An isoleucine on a loop of the target, a cupin from Streptomyces, marked one edge of the binding site, beside a hydrophobic pocket and a more polar rim.

Target sequence: MAGDGFLVPPGRSRGGERRFLGDPLRMLVEGADTGGAFTAVELVHERGFSTPWHVHRNEDEALYVLDGELVVICGEERWEAGPGGFVHLPRSVPHGLKVVSESARILALCVPSGFEHFARDVADLRIGEETAHQLADIAGKYGVQVLGPLPER

The starting design was a 94-residue minibinder: STFYLGGLRLTITEQEPDDENGDVYEVNGKADYDEDYDEDEDDEPEVNVKLNRSQVASLVWDIAYYFKEYDNGEISVKTAQREILRSAREIRKR

This is the structural model for those sequences.
């Protein structure tokens, strides 16, 4: 049962400070808050960050650019998204993004929820040889298939 | 941190950041696919670049991918080595 509404103040994170592979993550809404309906987080990435080329089996993703500039590749499309841009990344469609500004701040929504568990499982990993093997396994556990490096389009 | 694959040795070393540079990691990689490598810079069996934290995360994803492809028999060890070093160079250009 969903509880009462709440406010997450600027700069705050539910449940304390979190990371996603070393980058700051603010937890805004978890599946436990929404009866599994969705997860919402804020991510901050620096210039040069890119996701792999990947596909989600279990959830759709949406991004709202709060600051910075992204290039998003989705299926056969390539988009440039700046502040105010909204990106819909449906499941079963390969996609990825890269940060082309000095930094980017992004609201990410995942429907249904579940991203917070993936983020938690990779939050404590140290970058190293074991991390590389563990990442592939962890991604697969959450229905994320990595298809390779982000295309250079 | 150090990654090994066949004759590949790739080291990611955290550096002390300063206010002017922002780059916090030095990546050094050397592989053994040097027999008739193409003088095209994207095929050289050695890399030395500086990456920020976000770029390192991106590189680790690419390494994970190529390790899995090699483990699954989809690519040769030399192909995996070449692609990992190429990935580091490409990520630096971003």
């Amino acid at each position: 049962m969903a509880g009462d509404g709440f406010l997450v103040p600027p700069g705050r994170s539910r449940g304390g400070e979190r990371r996603f592979l070393g980058d700051p993550l603010r937890m805004l809404v978890e599946g436990a808050d929404t009866g599994g309906a969705f997860t919402a987080v804020e991510l901050v990435h620096e210039r040069g960050f890119s996701t792999p080329w990947h596909v989600h089996r279990n959830e759709d993703e949406a991004l709202y650019v709060l600051d910075g500039e992204l290039v998003v590749i989705c299926g056969e499309e390539r988009w440039e998204a700046g502040p105010g841009g909204f990106v819909h990344l449906p499941r079963s469609v390969p996609h990825g993004l890269k940060v082309v500004s000095e930094s980017a701040r992004i609201l990410a929504l995942c429907v249904p929820s579940g991203f917070e568990h993936f983020a938690r499982d990779v939050a404590d990993l140290r970058i190293g040889e074991e991390t590389a093997h563990q990442l592939a396994d962890i991604a697969g556990k959450y229905g994320v298939q990595v298809l390779g490096p982000l295309p250079e389009r | 941190s150090t990654f090994y694959l066949g004759g590949l040795r790739l080291t990611i070393t955290e550096q002390e950041p300063d206010d002017e540079n922002g780059d916090v990691y030095e990546v050094n990689g050397k592989a053994d696919y040097d027999e008739d490598y193409d003088e095209d810079e994207d095929d050289e069996p050695e890399v030395n670049v500086k990456l920020n934290r976000s770029q390192v995360a991106s590189l680790v994803w690419d390494i994970a991918y190529y390790f899995k492809e090699y483990d699954n028999g989809e690519i040769s060890v030399k192909t995996a080595q070449r692609e990992i070093l190429r990935s580091a160079r490409e990520i630096r250009k971003r």

Its first helix lay across the site, with Trp61 in the pocket and Val60 against that isoleucine, target Ile127. All structures and binding changes described here were computed predictions, not experimental observations.

The mutant D38E/V60F/Y66L was expected to be a weaker binder than the start. In the first helix, Phe60 reached only target Ile127, as valine had, while Leu66 lost the tyrosine's contact with target Pro149. Binder Phe67 also left target Ala132. Loop position 38 had no lasting contact either way, so the helix substitutions seemed the likelier cause.

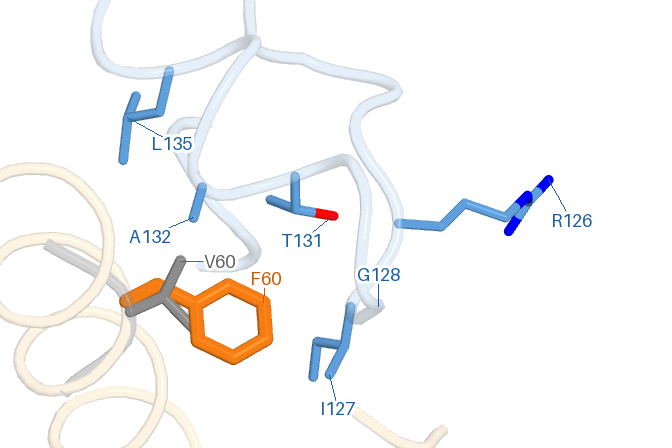
V60F near target Ile127, Ala132 and Leu135, with the old side chain gray, the new one orange and target residues blue. Here and below, any dashes link polar atoms that lie close in one sampled model; the text follows the consensus of the predictions, so the two can differ.

S54Y/S58L/R94L was predicted to be strongly deleterious. The two helix serines had hydrogen-bonded to target Asp23 and the backbone of Glu46 and Ser50, and binder Arg94 had formed a salt bridge with target Glu152. These bonds vanished and the binder took a different pose, with Tyr54 against target Phe49 and Leu58 against target Pro52.

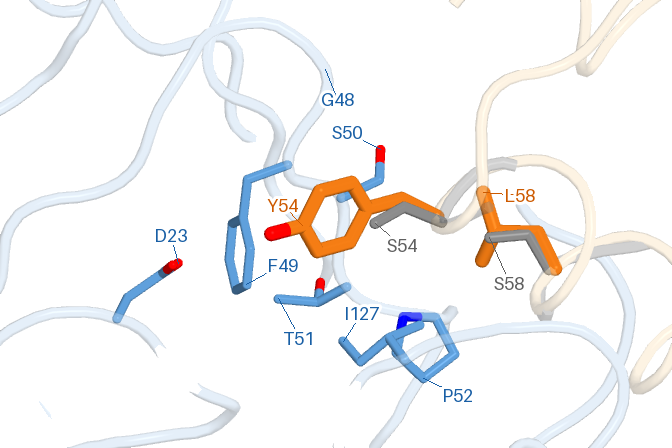
S54Y/S58L near target Asp23, Phe49, Ser50 and Pro52, with the old binder laid onto the new pose.

A much weaker binder was expected from I12D/N52L, which could not be placed reliably on the target. Binder Asn52, just before the first helix, had hydrogen-bonded to the backbone of target Arg47, which a leucine side chain cannot do. Asp12 also put a charge near target Ile127.

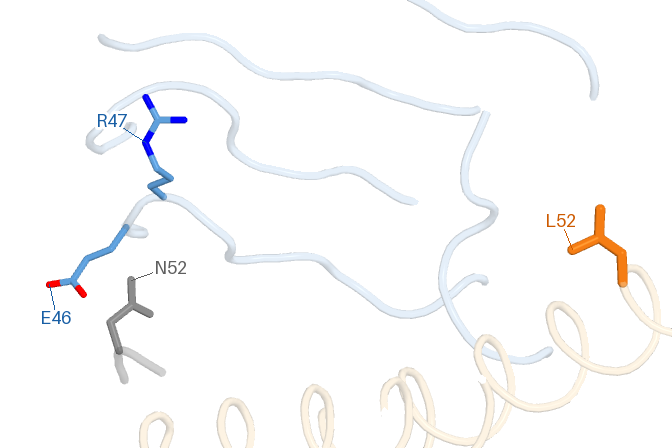
N52L overlaid on the earlier pose, beside target Glu46 and Arg47.

For S1M/A57M/V60W, the prediction was strongly deleterious, with no dependable binding mode. Binder Ser1 had bonded to the backbone of target Ile127, and Ala57 had just grazed target Leu21. Three larger side chains may have crowded this side of the interface.

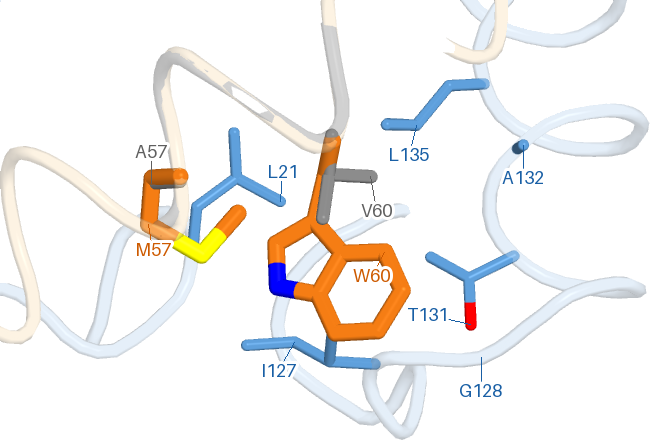
V60W/A57M overlaid on the earlier pose, near target Leu21, Ile127 and Leu135.

S54Y/I63T/R94K was expected to bind far more weakly, and its placement was uncertain. Tyrosine again replaced the small serine that had bonded to target Asp23 and Glu46, perhaps overfilling that spot. Thr63 also made the helix less hydrophobic, and Lys94 may not have reproduced arginine's bonds to target Ser50 and Glu152.

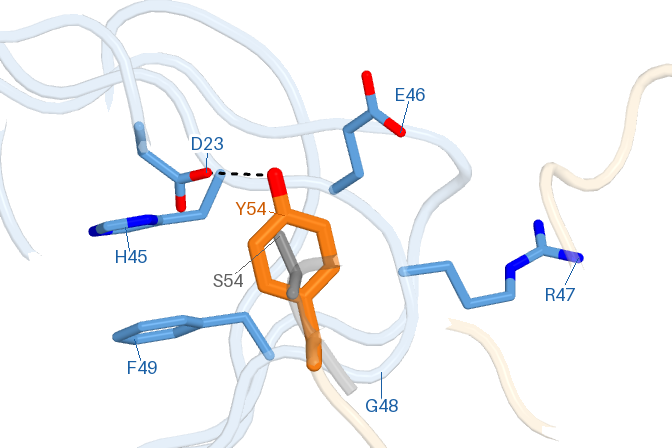
S54Y with target Asp23, Glu46 and Phe49.

The substitutions Y4W/I12T/N52I were predicted to be highly deleterious and yielded no convincing complex. Binder strand residues Tyr4 and Ile12 had only brushed target Glu129 and Ile127, respectively. Losing the Asn52 amide, and its bond to target Arg47, was a plausible cause but was not isolated.

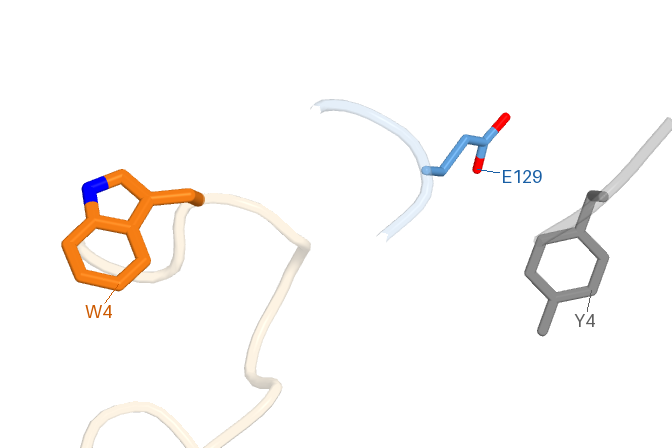
Y4W overlaid on the earlier pose, beside target Glu129.

N52S/W61F/Y66I was expected to be a much weaker binder, and no pose could be trusted. Binder Trp61 had filled the pocket formed by target Leu21, Pro52, Phe118, Leu135, Ala139 and Val146. Phenylalanine would probably fill it less well, while the other substitutions altered the partners of target Arg47 and Pro149.

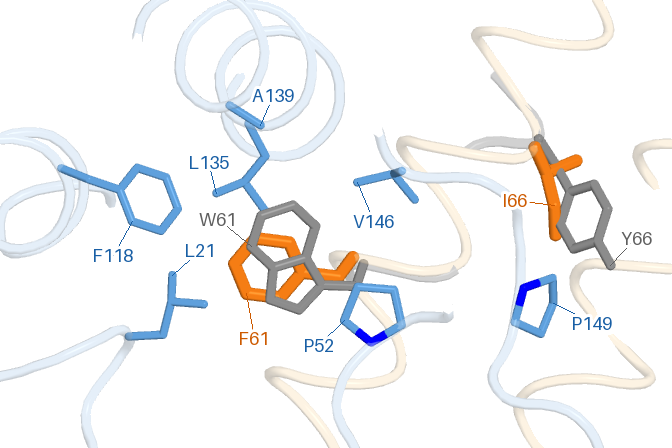
W61F/Y66I overlaid on the earlier pose, with target Leu21, Phe118, Leu135 and Pro149.

A large deleterious effect was predicted for F3W/N52D/R94K. On the first strand, Trp3 kept phenylalanine's contacts around target Ile127 and Ala132, but Asp52 and Lys94 both disengaged. Binder Ser54 also lost its bonds to target Asp23 and Glu46, suggesting that this acidic patch repelled the new aspartate.

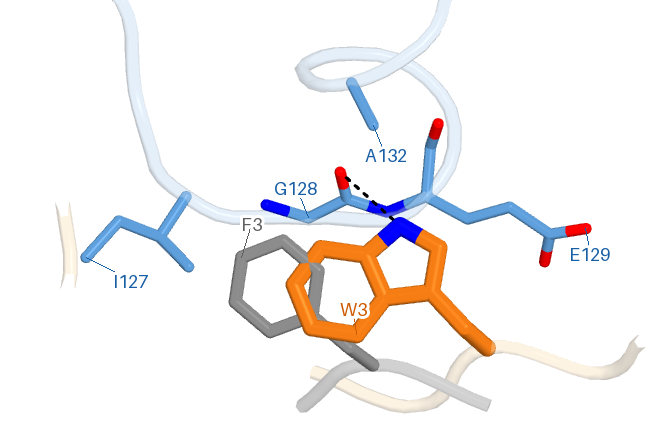
F3W against target Ile127, Gly128, Glu129 and Ala132.

Y4W/S54E/Y65F was expected to weaken binding greatly, leaving the pose unresolved. Glu54 brought a negative charge to the position facing target Asp23 and Glu46. Phe65 retained a ring but lacked the hydroxyl that had presumably bonded to the backbone of target Leu147. Either could have contributed.

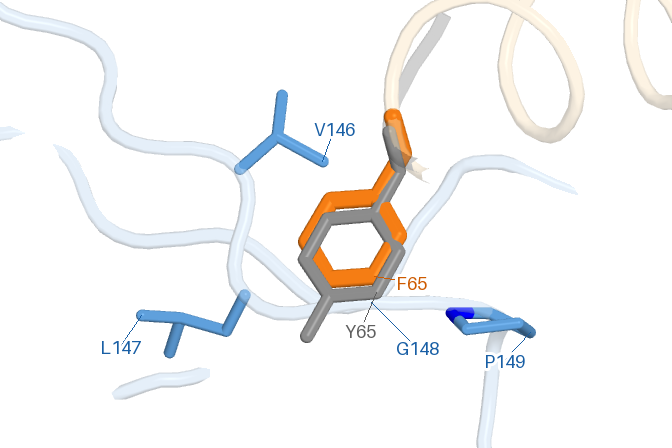
Y65F overlaid on the earlier pose, along target Val146 to Pro149.

The mutant N52T/Y65H was predicted to be severely deleterious and had no clear placement. Binder Tyr65 had lain along target Val146 to Pro149, a stretch that the smaller, more polar histidine might cover poorly. Threonine simultaneously removed the amide that had reached target Arg47.

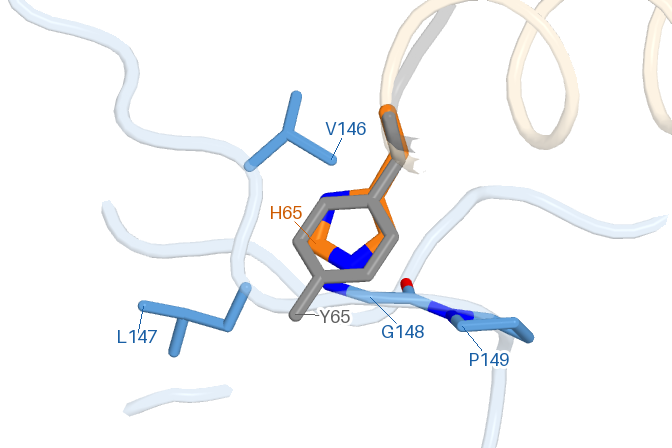
Y65H overlaid on the earlier pose, along target Val146 to Pro149.

With S58L/R94T, a far weaker binder was expected, and its orientation remained in doubt. Both original residues had hydrogen-bonded to target Ser50. Leucine has no hydroxyl, and threonine at the binder's C terminus has neither the reach nor the charge for a salt bridge to target Glu152.

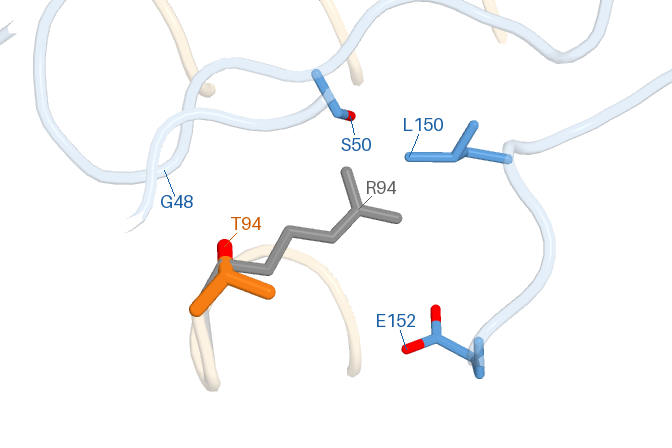
R94T overlaid on the earlier pose, near target Gly48, Ser50 and Glu152.

R53K/D62G/Y65V was predicted to be strongly deleterious, without a reliable complex. In the binder, Arg53 had touched target Gly22, while Asp62 and Tyr65 had rested on target Pro149. Glycine and valine offered less surface there, and both may have destabilized the helix.

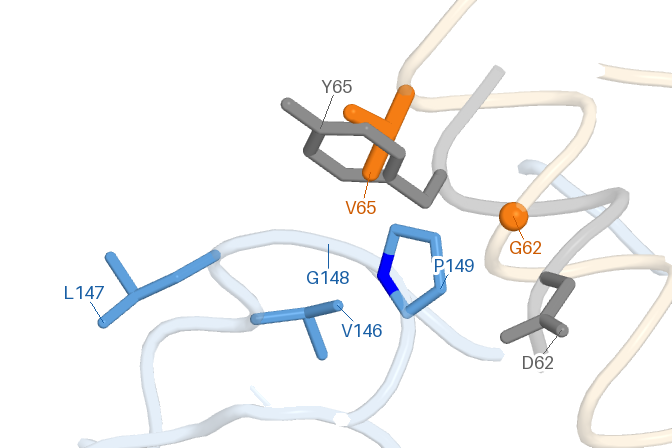
Y65V/D62G with target Val146, Leu147, Gly148 and Pro149.

D23E/V60F/E74K was expected to be a stronger binder and replaced the start as the best design so far. Where valine had met only target Ile127, Phe60 also reached Leu21, Leu125, Arg126, Thr131, Ala132 and Leu135. Binder Ile12, Leu59 and Ile63 closed around target Ile127 as well. Binder loop positions 23 and 74 made no stable contacts, so the ring's wider packing was the likeliest source of the gain. It had not packed this way in D38E/V60F/Y66L, suggesting that its fit depended on the accompanying substitutions.

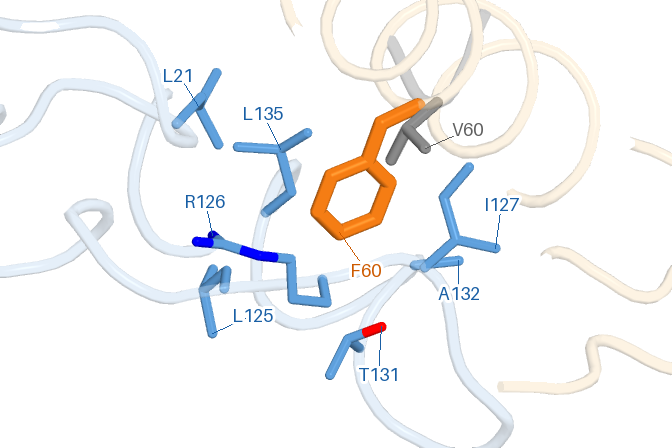
V60F among target Leu21, Leu125, Ile127, Thr131 and Leu135.

Added to that design, T11D/R92A was predicted to be beneficial and was carried forward. Neither position, on the second strand and second helix respectively, engaged the target steadily before or after. Binder Arg94 gained a hydrogen bond to the backbone of target Gly48, while Asn52 stopped resting on target Glu46. These contacts did not clearly explain the improvement.

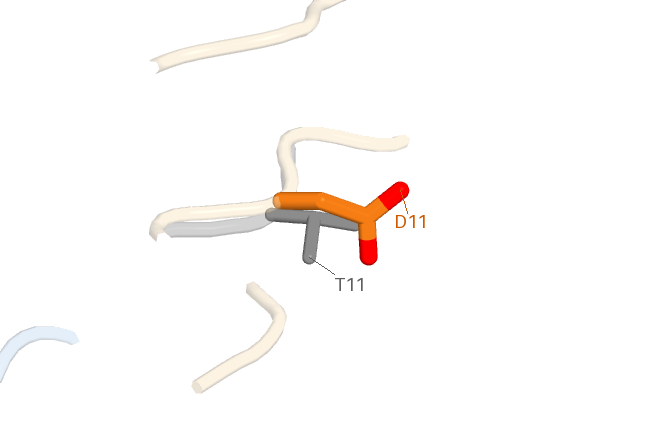
T11D, with no target residue close enough to be drawn.

L59A/F60G/F67I was expected to bind more weakly than the best design so far. Gly60 gave up nearly all of the ring's packing, and Ala59 no longer reached target Ile127, which also lost binder Phe3 and Ile63. Ile67 still met target His133, so the loss of hydrophobic cover around Ile127 seemed the main cost.

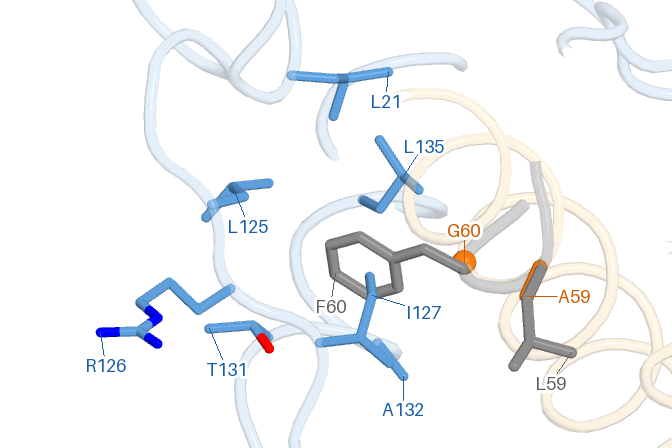
F60G/L59A near target Leu21, Leu125, Ile127 and Leu135.

The prediction for N52H/W61Y/R94W was highly deleterious, with no credible pose. Tyr61 put a smaller ring and a polar hydroxyl at the position serving the hydrophobic pocket. The other substitutions replaced the binder's hydrogen-bonding partners for target Arg47, Gly48 and Ser50 with rings, so no single cause could be assigned.

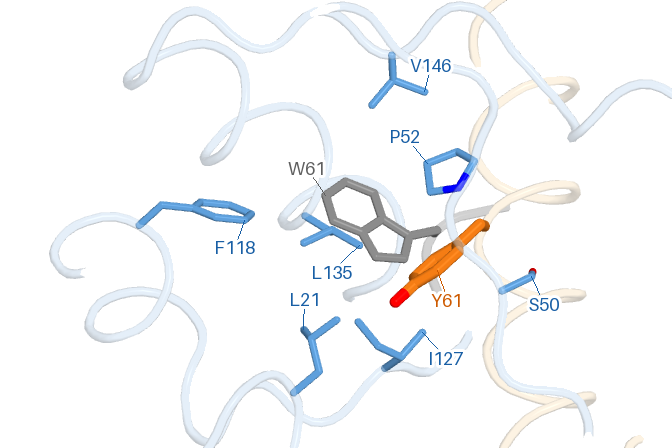
W61Y among target Leu21, Pro52, Phe118, Leu135 and Val146.

S1D/N52T was expected to give a weaker binder. Asp1 rested on target Gly128 but lost serine's bond to the Ile127 backbone, while Thr52 bonded to target Glu46 instead of Arg47. Binder Ile12 and Leu59 left target Ile127, and Phe60 left target Leu125. A new contact between binder Lys68 and target Ala136 apparently did not compensate.

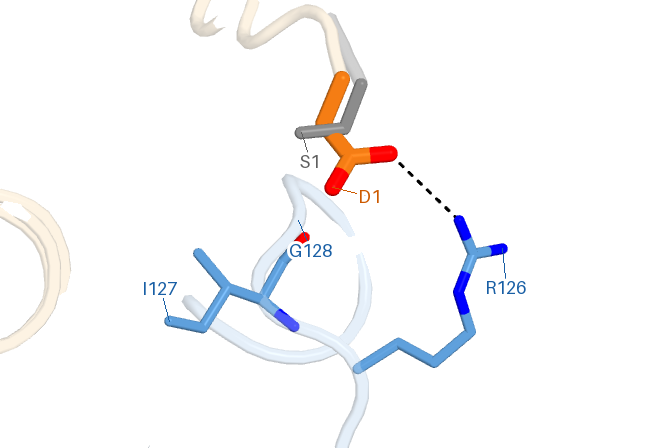
S1D beside target Arg126, Ile127 and Gly128.

D18E/Y66W was predicted to be roughly neutral and was not kept. Trp66 lay on target Pro149 as tyrosine had, suggesting that either ring could serve, and binder loop position 18 stayed out of the interface. Binder Arg94 regained its salt bridge to target Glu152 without evident benefit.

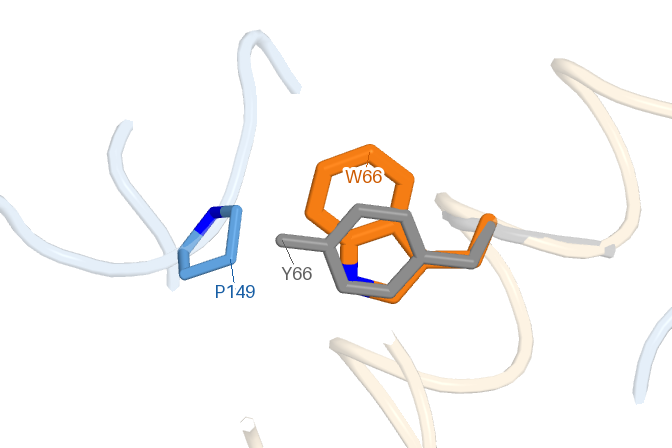
Y66W against target Pro149.

The best design overall carried T11D/D23E/V60F/E74K/R92A. Its interface was confidently modelled, and it was expected to be a much stronger binder than the start.

Final sequence: STFYLGGLRLDITEQEPDDENGEVYEVNGKADYDEDYDEDEDDEPEVNVKLNRSQVASLFWDIAYYFKEYDNGKISVKTAQREILRSAREIAKR

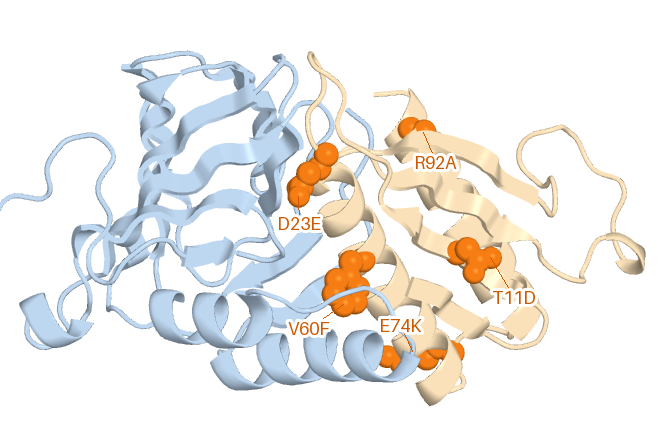
The whole final complex, with the target pale blue, the binder pale orange and the side chains that differ from the start as orange spheres.

The predictions favored a binder helix with a large aromatic face: Trp61 in the hydrophobic pocket, Phe60 between target Ile127 and Leu135, Tyr65 along target Val146 to Pro149, and tyrosine or tryptophan at 66. Binder Phe3, Ile12, Leu59 and Ile63 completed the hydrophobic cover of target Ile127, with Ser1 bonding to its backbone. At the polar rim, the favored residues were small hydrogen-bonding serines at binder positions 54 and 58, together with Asn52 and Arg94.

The predictions disfavored mutants that put bulk in place of those serines, brought acidic side chains toward target Asp23 and Glu46, replaced binder Asn52 or Arg94, or shrank the helix aromatics. Because every mutant combined several substitutions, these preferences for individual positions remained inferences.